Biochemist: The target is DNA polymerase III subunit epsilon from Aeromonadaceae: MLPLKRLWLARKFADSPWRHLFEPYRGDEIIAIDTETTGLDPRRADVLTIAAVPIRGRRVLTSQRLELTLGASPKLTGDSIRIHGLRHQDLGEGSPTHEALGRLLGFIQNRPLLGYHVRFDIAILSRLTREQFGFELPNRHIELAHLYRRRQLRQNPEIDPNLDFEHMARQLKVPLLARHTAFGDALTTALMYLALAPEPTLNRR

The starting nanobody is: QLQLVESGGGLVQAGGSMRLSCAASRNIRYFIMGWHRQAPGKQRELVAKIDGLIPDNADSVKGRFTISRDNTKNTVYLQMNSLKVEDTAVYYCAAYSPLLEKTYWGQGTQVTVSS

A model of the two together, with the target as the first chain:
């Protein structure tokens, strides 16, 4: 989000519960986020589940995670393909969209969002928060695939790195946890992020 | 590198049915999957694609072909019914990554519809 747009939104929402979302983040936490959706077009797809997991320093705070199930989608009725591993009744018992997004905003606050294809997650969630609250997500975002790409190119600038999720996890020696769930993928993303973080291991004694 | 391997092609009588399969070497969750075909002397054309649960079929096969996917098996299917001689072509599986803006292709499988 552009700095001037953030300042304008901070004034517009100054007397609302969302005022802190538009402040610059100065802490050391990152939120690993993933969504389960009905497709890859953020203008058309529905959000089925959302998972968010905090990272503080070198720790993934799994006990402080957020998991949300949104309302039932017609695409997940009895004739839908079971792509996400979710049962129909789980989605039909989810929080109302407005309440779920309010919980998400209160949880993530102004912390940076980490993900795989994170711009997709930002786009689809921002469509929903725009509809429900009048603003797009202002958070900085961190693309896991771009971090991996930069590291690979530092080692060999002439390659075209494979940015497939499972390939990156295997190369970084990170386990694939509860695949095809938003939480499992968010957790794996967080672990890969930590594996990519620099370690001062050479030339120091 | 994503690898795609098609199977299920062959010879079939007009009016018959055939099912094509495409096995992916890796997770296809993050891809828009599709089937294309190329008849002799013609350009490759989209037959059907599927984005998540949302299929989109070319007009020439609408109502006759059904694309589906099983992400747990990393496999995409094309069920072809009411086949016509005009459906004769090499059928290619495709995977498009919006993140990478890149399309991966299989080697193709021949479908021949006899009158």
């Amino acid at each position: 989000m552009l700095p001037l747009k953030r300042l304008w939104l901070a004034r517009k929402f100054a007397d609302s519960p969302w005022r802190h979302l538009f402040e610059p983040y100065r802490g050391d936490e990152i939120i690993a986020i993933d969504t389960e959706t009905t497709g890859l077009d953020p203008r058309r797809a529905d959000v089925l589940t959302i998972a968010a997991v905090p990272i503080r320093g070198r720790r993934v705070l799994t006990s402080q995670r957020l998991e949300l199930t949104l309302g039932a989608s017609p695409k997940l009725t009895g004739d839908s393909i079971r792509i996400h591993g979710l049962r129909h009744q789980d989605l039909g018992e989810g929080s109302p969209t407005h309440e779920a997004l309010g919980r998400l905003l209160g949880f993530i606050q102004n912390r940076p969002l980490l993900g795989y294809h994170v711009r997709f997650d930002i786009a689809i969630l921002s469509r929903l928060t725009r509809e429900q609250f009048g603003f797009e997500l202002p958070n900085r975002h961190i693309e896991l695939a771009h971090l991996y790409r930069r590291r690979q190119l530092r080692q060999n600038p002439e390659i075209d790195p494979n940015l497939d999720f499972e390939h990156m996890a295997r190369q970084l020696k990170v386990p694939l946890l509860a695949r095809h769930t938003a939480f499992g993928d968010a957790l794996t993303t967080a672990l890969m992020y930590l594996a990519l973080a620099p370690e001062p291991t050479l030339n120091r004694r | 590198q994503l690898q795609l391997v098609e199977s299920g092609g062959g010879l079939v009588q007009a009016g018959g049915s055939m099912r094509l399969s495409c096995a992916a070497s890796r997770n296809i969750r993050y891809f828009i999957m599709g089937w294309h075909r190329q008849a002799p002397g013609k350009q490759r054309e989209l037959v059907a694609k599927i984005d998540g649960l949302i299929p989109d079929n070319a007009d020439s096969v609408k109502g006759r072909f059904t694309i589906s996917r099983d992400n747990t098996k990393n496999t995409v299917y094309l069920q072809m019914n009411s086949l016509k001689v005009e459906d004769t072509a090499v059928y290619y599986c495709a995977a498009y990554s919006p993140l990478l803006e890149k399309t991966y292709w299989g080697q193709g499988t021949q479908v021949t519809v006899s009158s």

Structural biologist: All structures and binding effects here are computed, not measured.

Biochemist: Numbering each chain sequentially, what does Arg26→Tyr in the binder's CDR1 do?

Structural biologist: It ranks about the same, so the starting design remains our template. Arg26 rests against target Asp164, near the like-charged Arg170. Tyrosine hydrogen-bonds to Asp164 and touches target Glu166. The pose shifts, and binder Tyr30 and Tyr104 gain hydrogen bonds to target Asp185 and Asp164, respectively. These contacts don't explain why there is no gain.

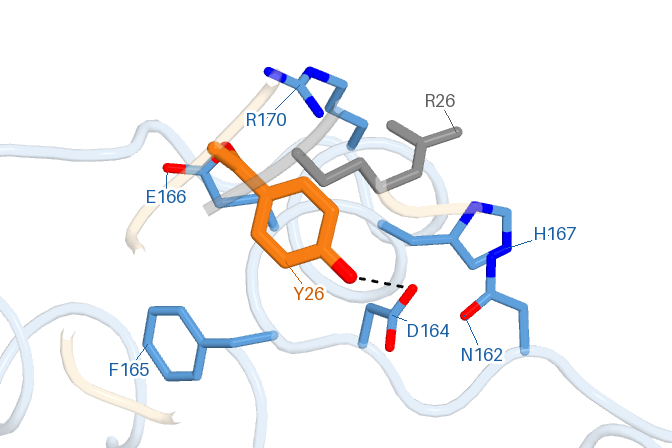
Arg26→Tyr near target Asp164, Glu166 and Arg170, with the old side chain gray, the new one orange and target residues blue. The close-ups each come from a single predicted structure, whose polar contacts are dashed; the text goes by what most predictions agree on, which may be fewer bonds.

Biochemist: What about Tyr30→Ile, in the same loop?

Structural biologist: Predicted binding is weaker. Tyr30 lies against target Tyr116, His117 and Phe165, while the variant has no reliable pose. Those target rings probably favor an aromatic partner.

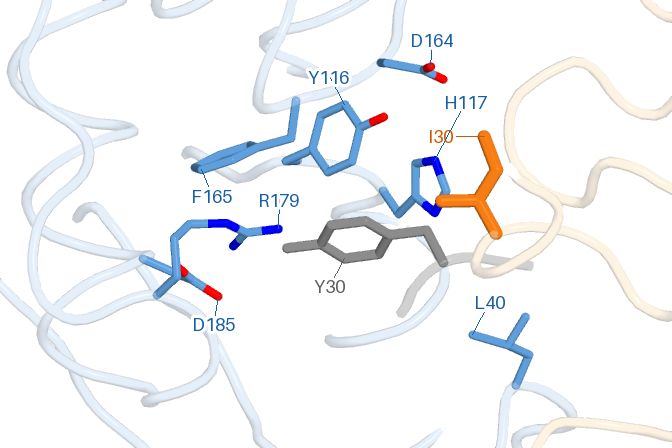
Tyr30→Ile with target Tyr116, His117 and Phe165.

Biochemist: And its neighbor, with Arg29→Tyr?

Structural biologist: That ranks lower. Arg29 forms salt bridges with target Asp34 and Asp185 and hydrogen-bonds to the backbone of target Thr35. The variant's placement is uncertain, but a neutral tyrosine presumably cannot satisfy this acidic site.

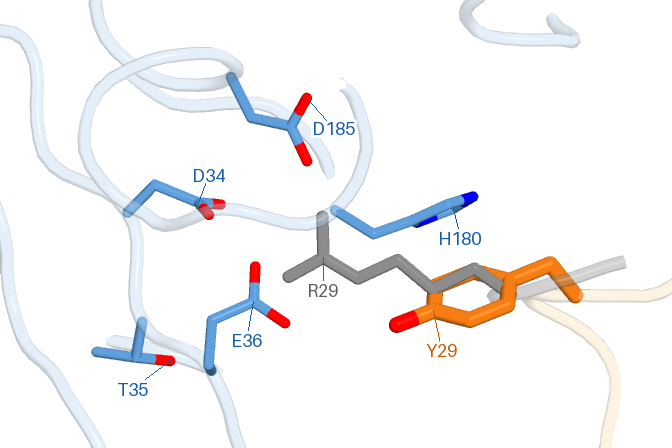
Arg29→Tyr with target Asp34, Thr35 and Asp185.

Biochemist: How does Lys102→Tyr in CDR3 fare?

Structural biologist: Computed binding goes down. Lys102 only grazes target Asp160, and the variant cannot be placed with confidence. Losing the attraction between opposite charges may matter, though so faint a contact is thin evidence.

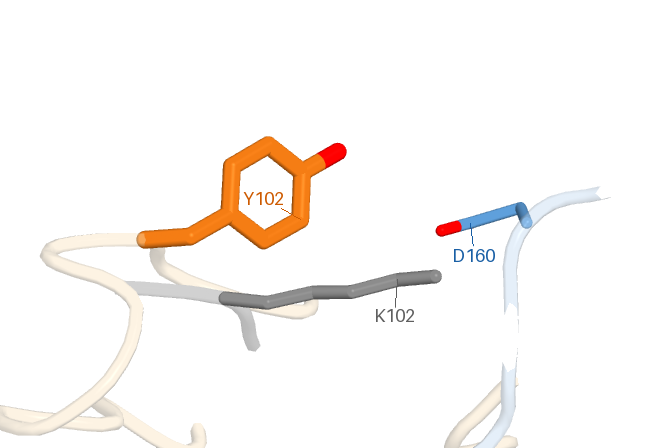
Lys102→Tyr beside target Asp160.

Biochemist: Back in CDR1, what happens with Tyr30→Arg?

Structural biologist: The modelled interaction gets weaker, and no dependable pose emerges. Like isoleucine, arginine removes the ring that meets target Tyr116, His117 and Phe165, again suggesting that aromatic packing matters.

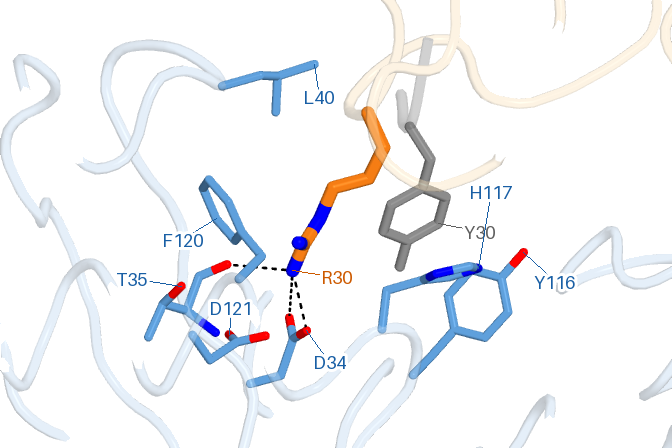
Tyr30→Arg with target Asp34, Tyr116 and His117.

Biochemist: What does Arg26→Gln give?

Structural biologist: Predicted binding is stronger, and this variant becomes the template. Glutamine keeps the contact with target Asp164 without bringing a positive charge near target Arg170. Less repulsion probably helps, but tyrosine is also neutral and brings no gain, so size or shape seems to count too.

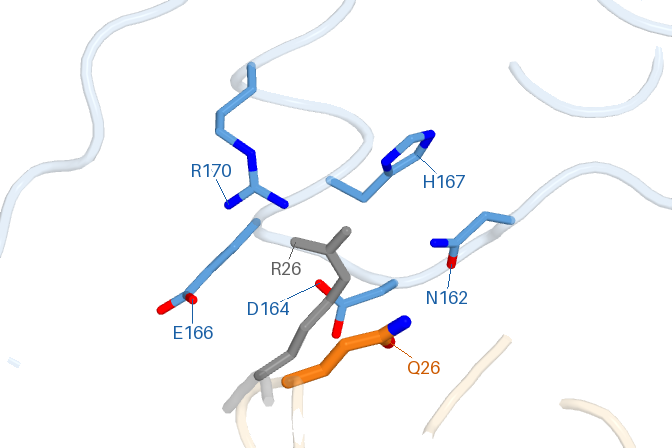
Arg26→Gln near target Asp164 and Arg170.

Biochemist: On that template, what about Leu99→Ile in CDR3?

Structural biologist: It ranks far lower. Leu99 sits against target Tyr116 and His117, whereas the variant finds no convincing pose. Isoleucine is just as large but branches closer to the backbone, which may spoil the fit against those rings.

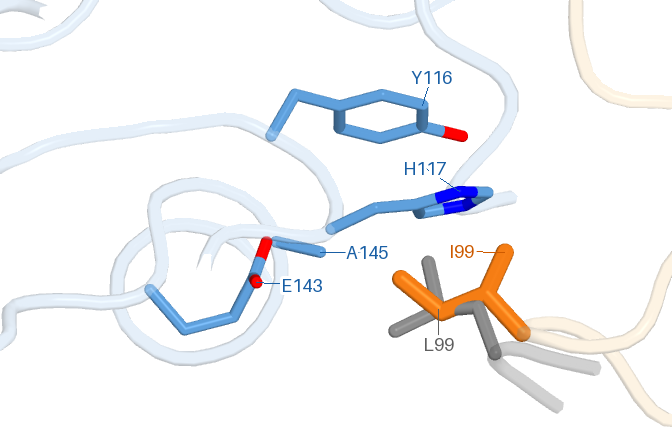
Leu99→Ile beside target Tyr116 and His117.

Biochemist: And Leu99→Phe?

Structural biologist: Computed binding goes up, so Phe99 joins Gln26 in the template. It keeps leucine's contacts with target Tyr116 and His117 and also reaches Glu143 and Ala145 on the target. A broad, flat ring plausibly covers this patch better. Elsewhere, binder Tyr30 gains a hydrogen bond to target Asp185, while binder Gln1 and Leu53 lose touch with target Asn162 and Pro74, respectively.

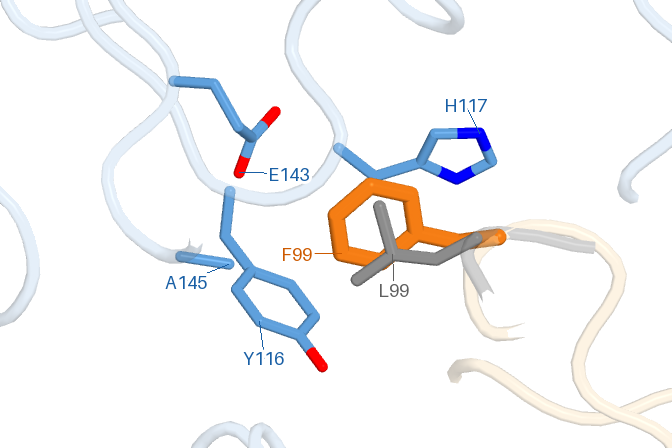
Leu99→Phe with target Tyr116, His117, Glu143 and Ala145.

Biochemist: What follows from Phe99→Ala?

Structural biologist: Predicted binding is much weaker. Alanine still touches target Tyr116 and His117 but falls short of Glu143 and Ala145. Binder Asn27 gains a hydrogen bond to target Glu166, and binder Ile32 meets target Leu40, but these apparently cannot make up for the missing ring.

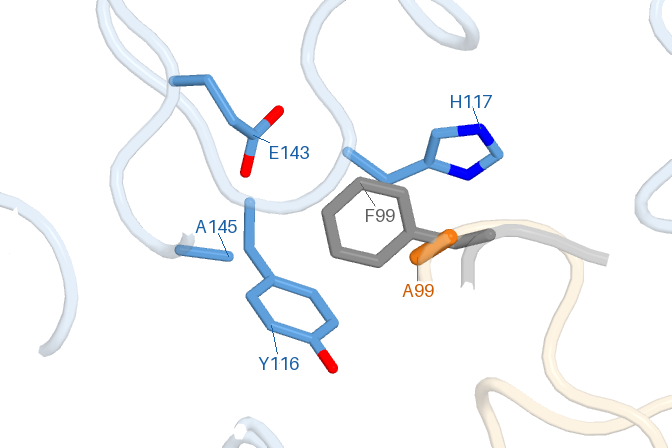
Phe99→Ala with target Tyr116, His117, Glu143 and Ala145.

Biochemist: How about Phe31→Ile in CDR1?

Structural biologist: Computed binding goes down sharply, with no trustworthy pose. Phe31 only brushes target Leu40 and Asp164, so its contacts don't explain the drop. It might support the shape of the binder's loops.

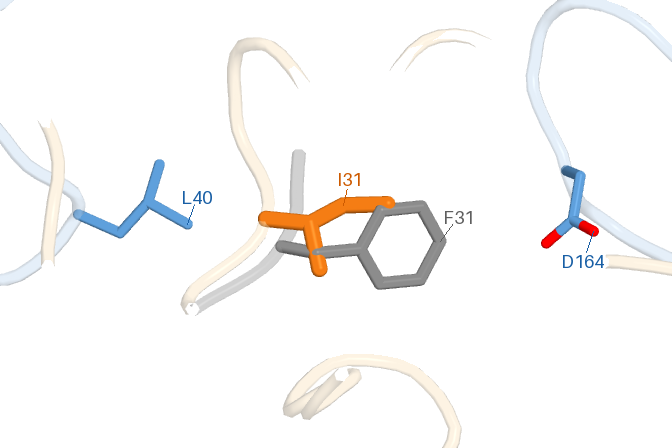
Phe31→Ile, laid onto the template's pose, near target Leu40 and Asp164.

Biochemist: Where does Phe99→His land?

Structural biologist: It ranks far lower, and its binding geometry is uncertain. Histidine is aromatic but smaller and more polar, so it probably cannot reproduce phenylalanine's packing across target Tyr116, His117, Glu143 and Ala145.

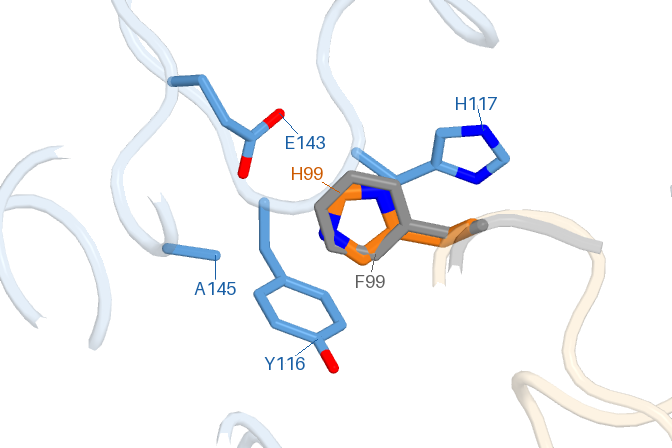
Phe99→His with target Tyr116, His117, Glu143 and Ala145.

Biochemist: In CDR2, what does Asp51→His do?

Structural biologist: The modelled interaction gets much weaker. Asp51 nestles against Gly39 and Leu40 in a target loop and hydrogen-bonds to the Leu40 backbone. The variant has no reliable placement, and a bulkier ring may simply not fit so close to the main chain.

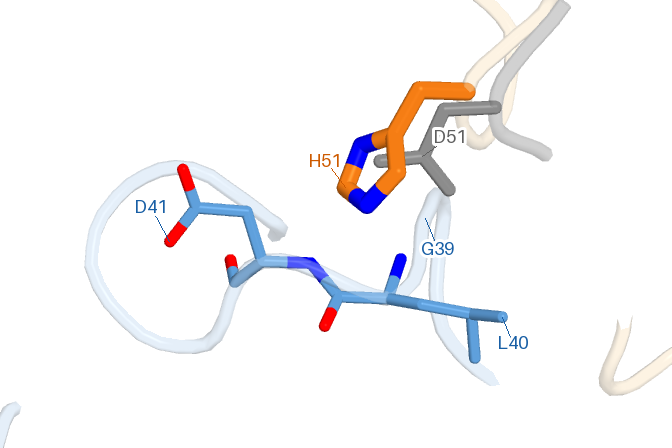
Asp51→His, laid onto the template's pose, beside target Gly39, Leu40 and Asp41.

Biochemist: And the CDR1 swap Gln26→Asn?

Structural biologist: This one ranks higher and becomes the template. In the preceding template, Gln26 only skims target Asp164, Glu166 and His167. Asparagine hydrogen-bonds to Asp164 and rests against Glu166. Being one carbon shorter seems to position the neutral amide better.

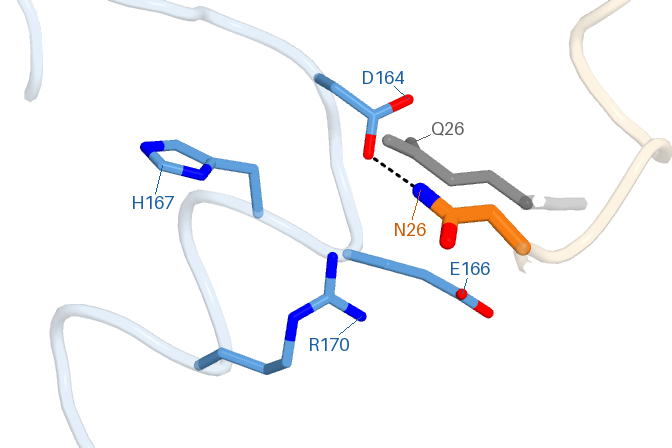
Gln26→Asn with target Asp164, Glu166, His167 and Arg170.

Biochemist: Next door, what about Asn27→Gly?

Structural biologist: The modelled interaction gets stronger, and the template takes on Gly27. Asn27 leans on target Glu166 and hydrogen-bonds to it through the binder's backbone. Glycine gives up the packing but keeps the bond, while binder Leu53 gains contact with target Ile81. Glycine's flexibility may let the loop settle more comfortably, though the contacts don't establish that.

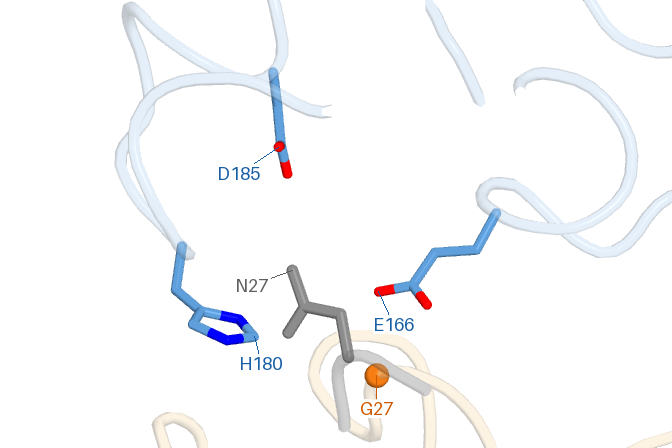
Asn27→Gly near target Glu166, His180 and Asp185.

Biochemist: What is the effect of Leu53→Ile in CDR2?

Structural biologist: Predicted binding is essentially unchanged, so the template keeps leucine. Both residues touch target Thr38 and share a backbone-to-backbone hydrogen bond with it. Isoleucine trades target Ile81 for Pro74 and Ile83, apparently an even exchange of hydrophobic contacts.

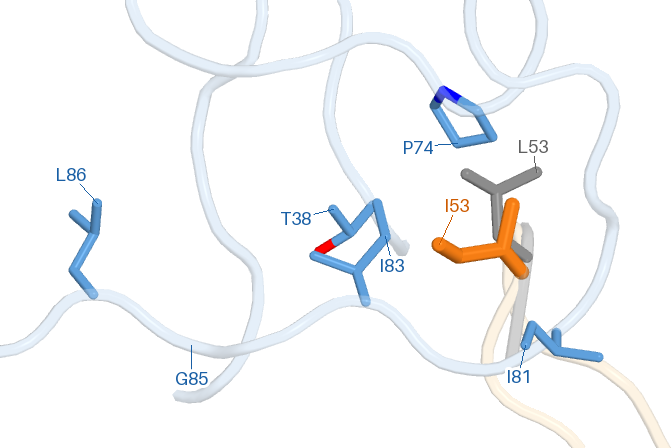
Leu53→Ile with target Thr38, Pro74, Ile81 and Ile83.

Biochemist: Which variant ranks highest overall?

Structural biologist: The one carrying Arg26→Asn/Asn27→Gly/Leu99→Phe, whose predicted binding is far stronger than the starting design's and whose interface is modelled with confidence.

Its sequence is: QLQLVESGGGLVQAGGSMRLSCAASNGIRYFIMGWHRQAPGKQRELVAKIDGLIPDNADSVKGRFTISRDNTKNTVYLQMNSLKVEDTAVYYCAAYSPFLEKTYWGQGTQVTVSS

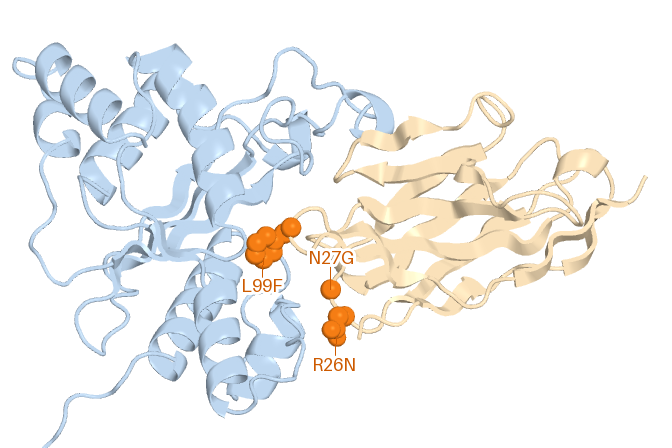
The final complex, with the target pale blue, the binder pale orange and the changes Arg26→Asn/Asn27→Gly/Leu99→Phe as orange spheres.

Biochemist: So what does this target want from a binder?

Structural biologist: In CDR1, the predictions favor a positive Arg29 for target Asp34 and Asp185, and an aromatic Tyr30 that lies against target Tyr116 and Phe165 and hydrogen-bonds to Asp185. They prefer a short, neutral amide at binder position 26, where asparagine ends up hydrogen-bonded to target Asp164 and Arg170. Glycine suits position 27, whose backbone engages target Glu166.

In CDR2, they favor the compact Asp51 against the target's Leu40 backbone and accept either leucine or isoleucine at position 53. In CDR3, they favor a large hydrophobic ring at 99, spanning target Tyr116, His117, Glu143 and Ala145, along with Lys102, which forms a salt bridge with target Asp160 in the final model.

They argue against giving up the binder's rings at 30 or 31, replacing its positive charges at 29 or 102 with tyrosine, putting histidine at 51, or using a tiny, polar or beta-branched side chain at 99.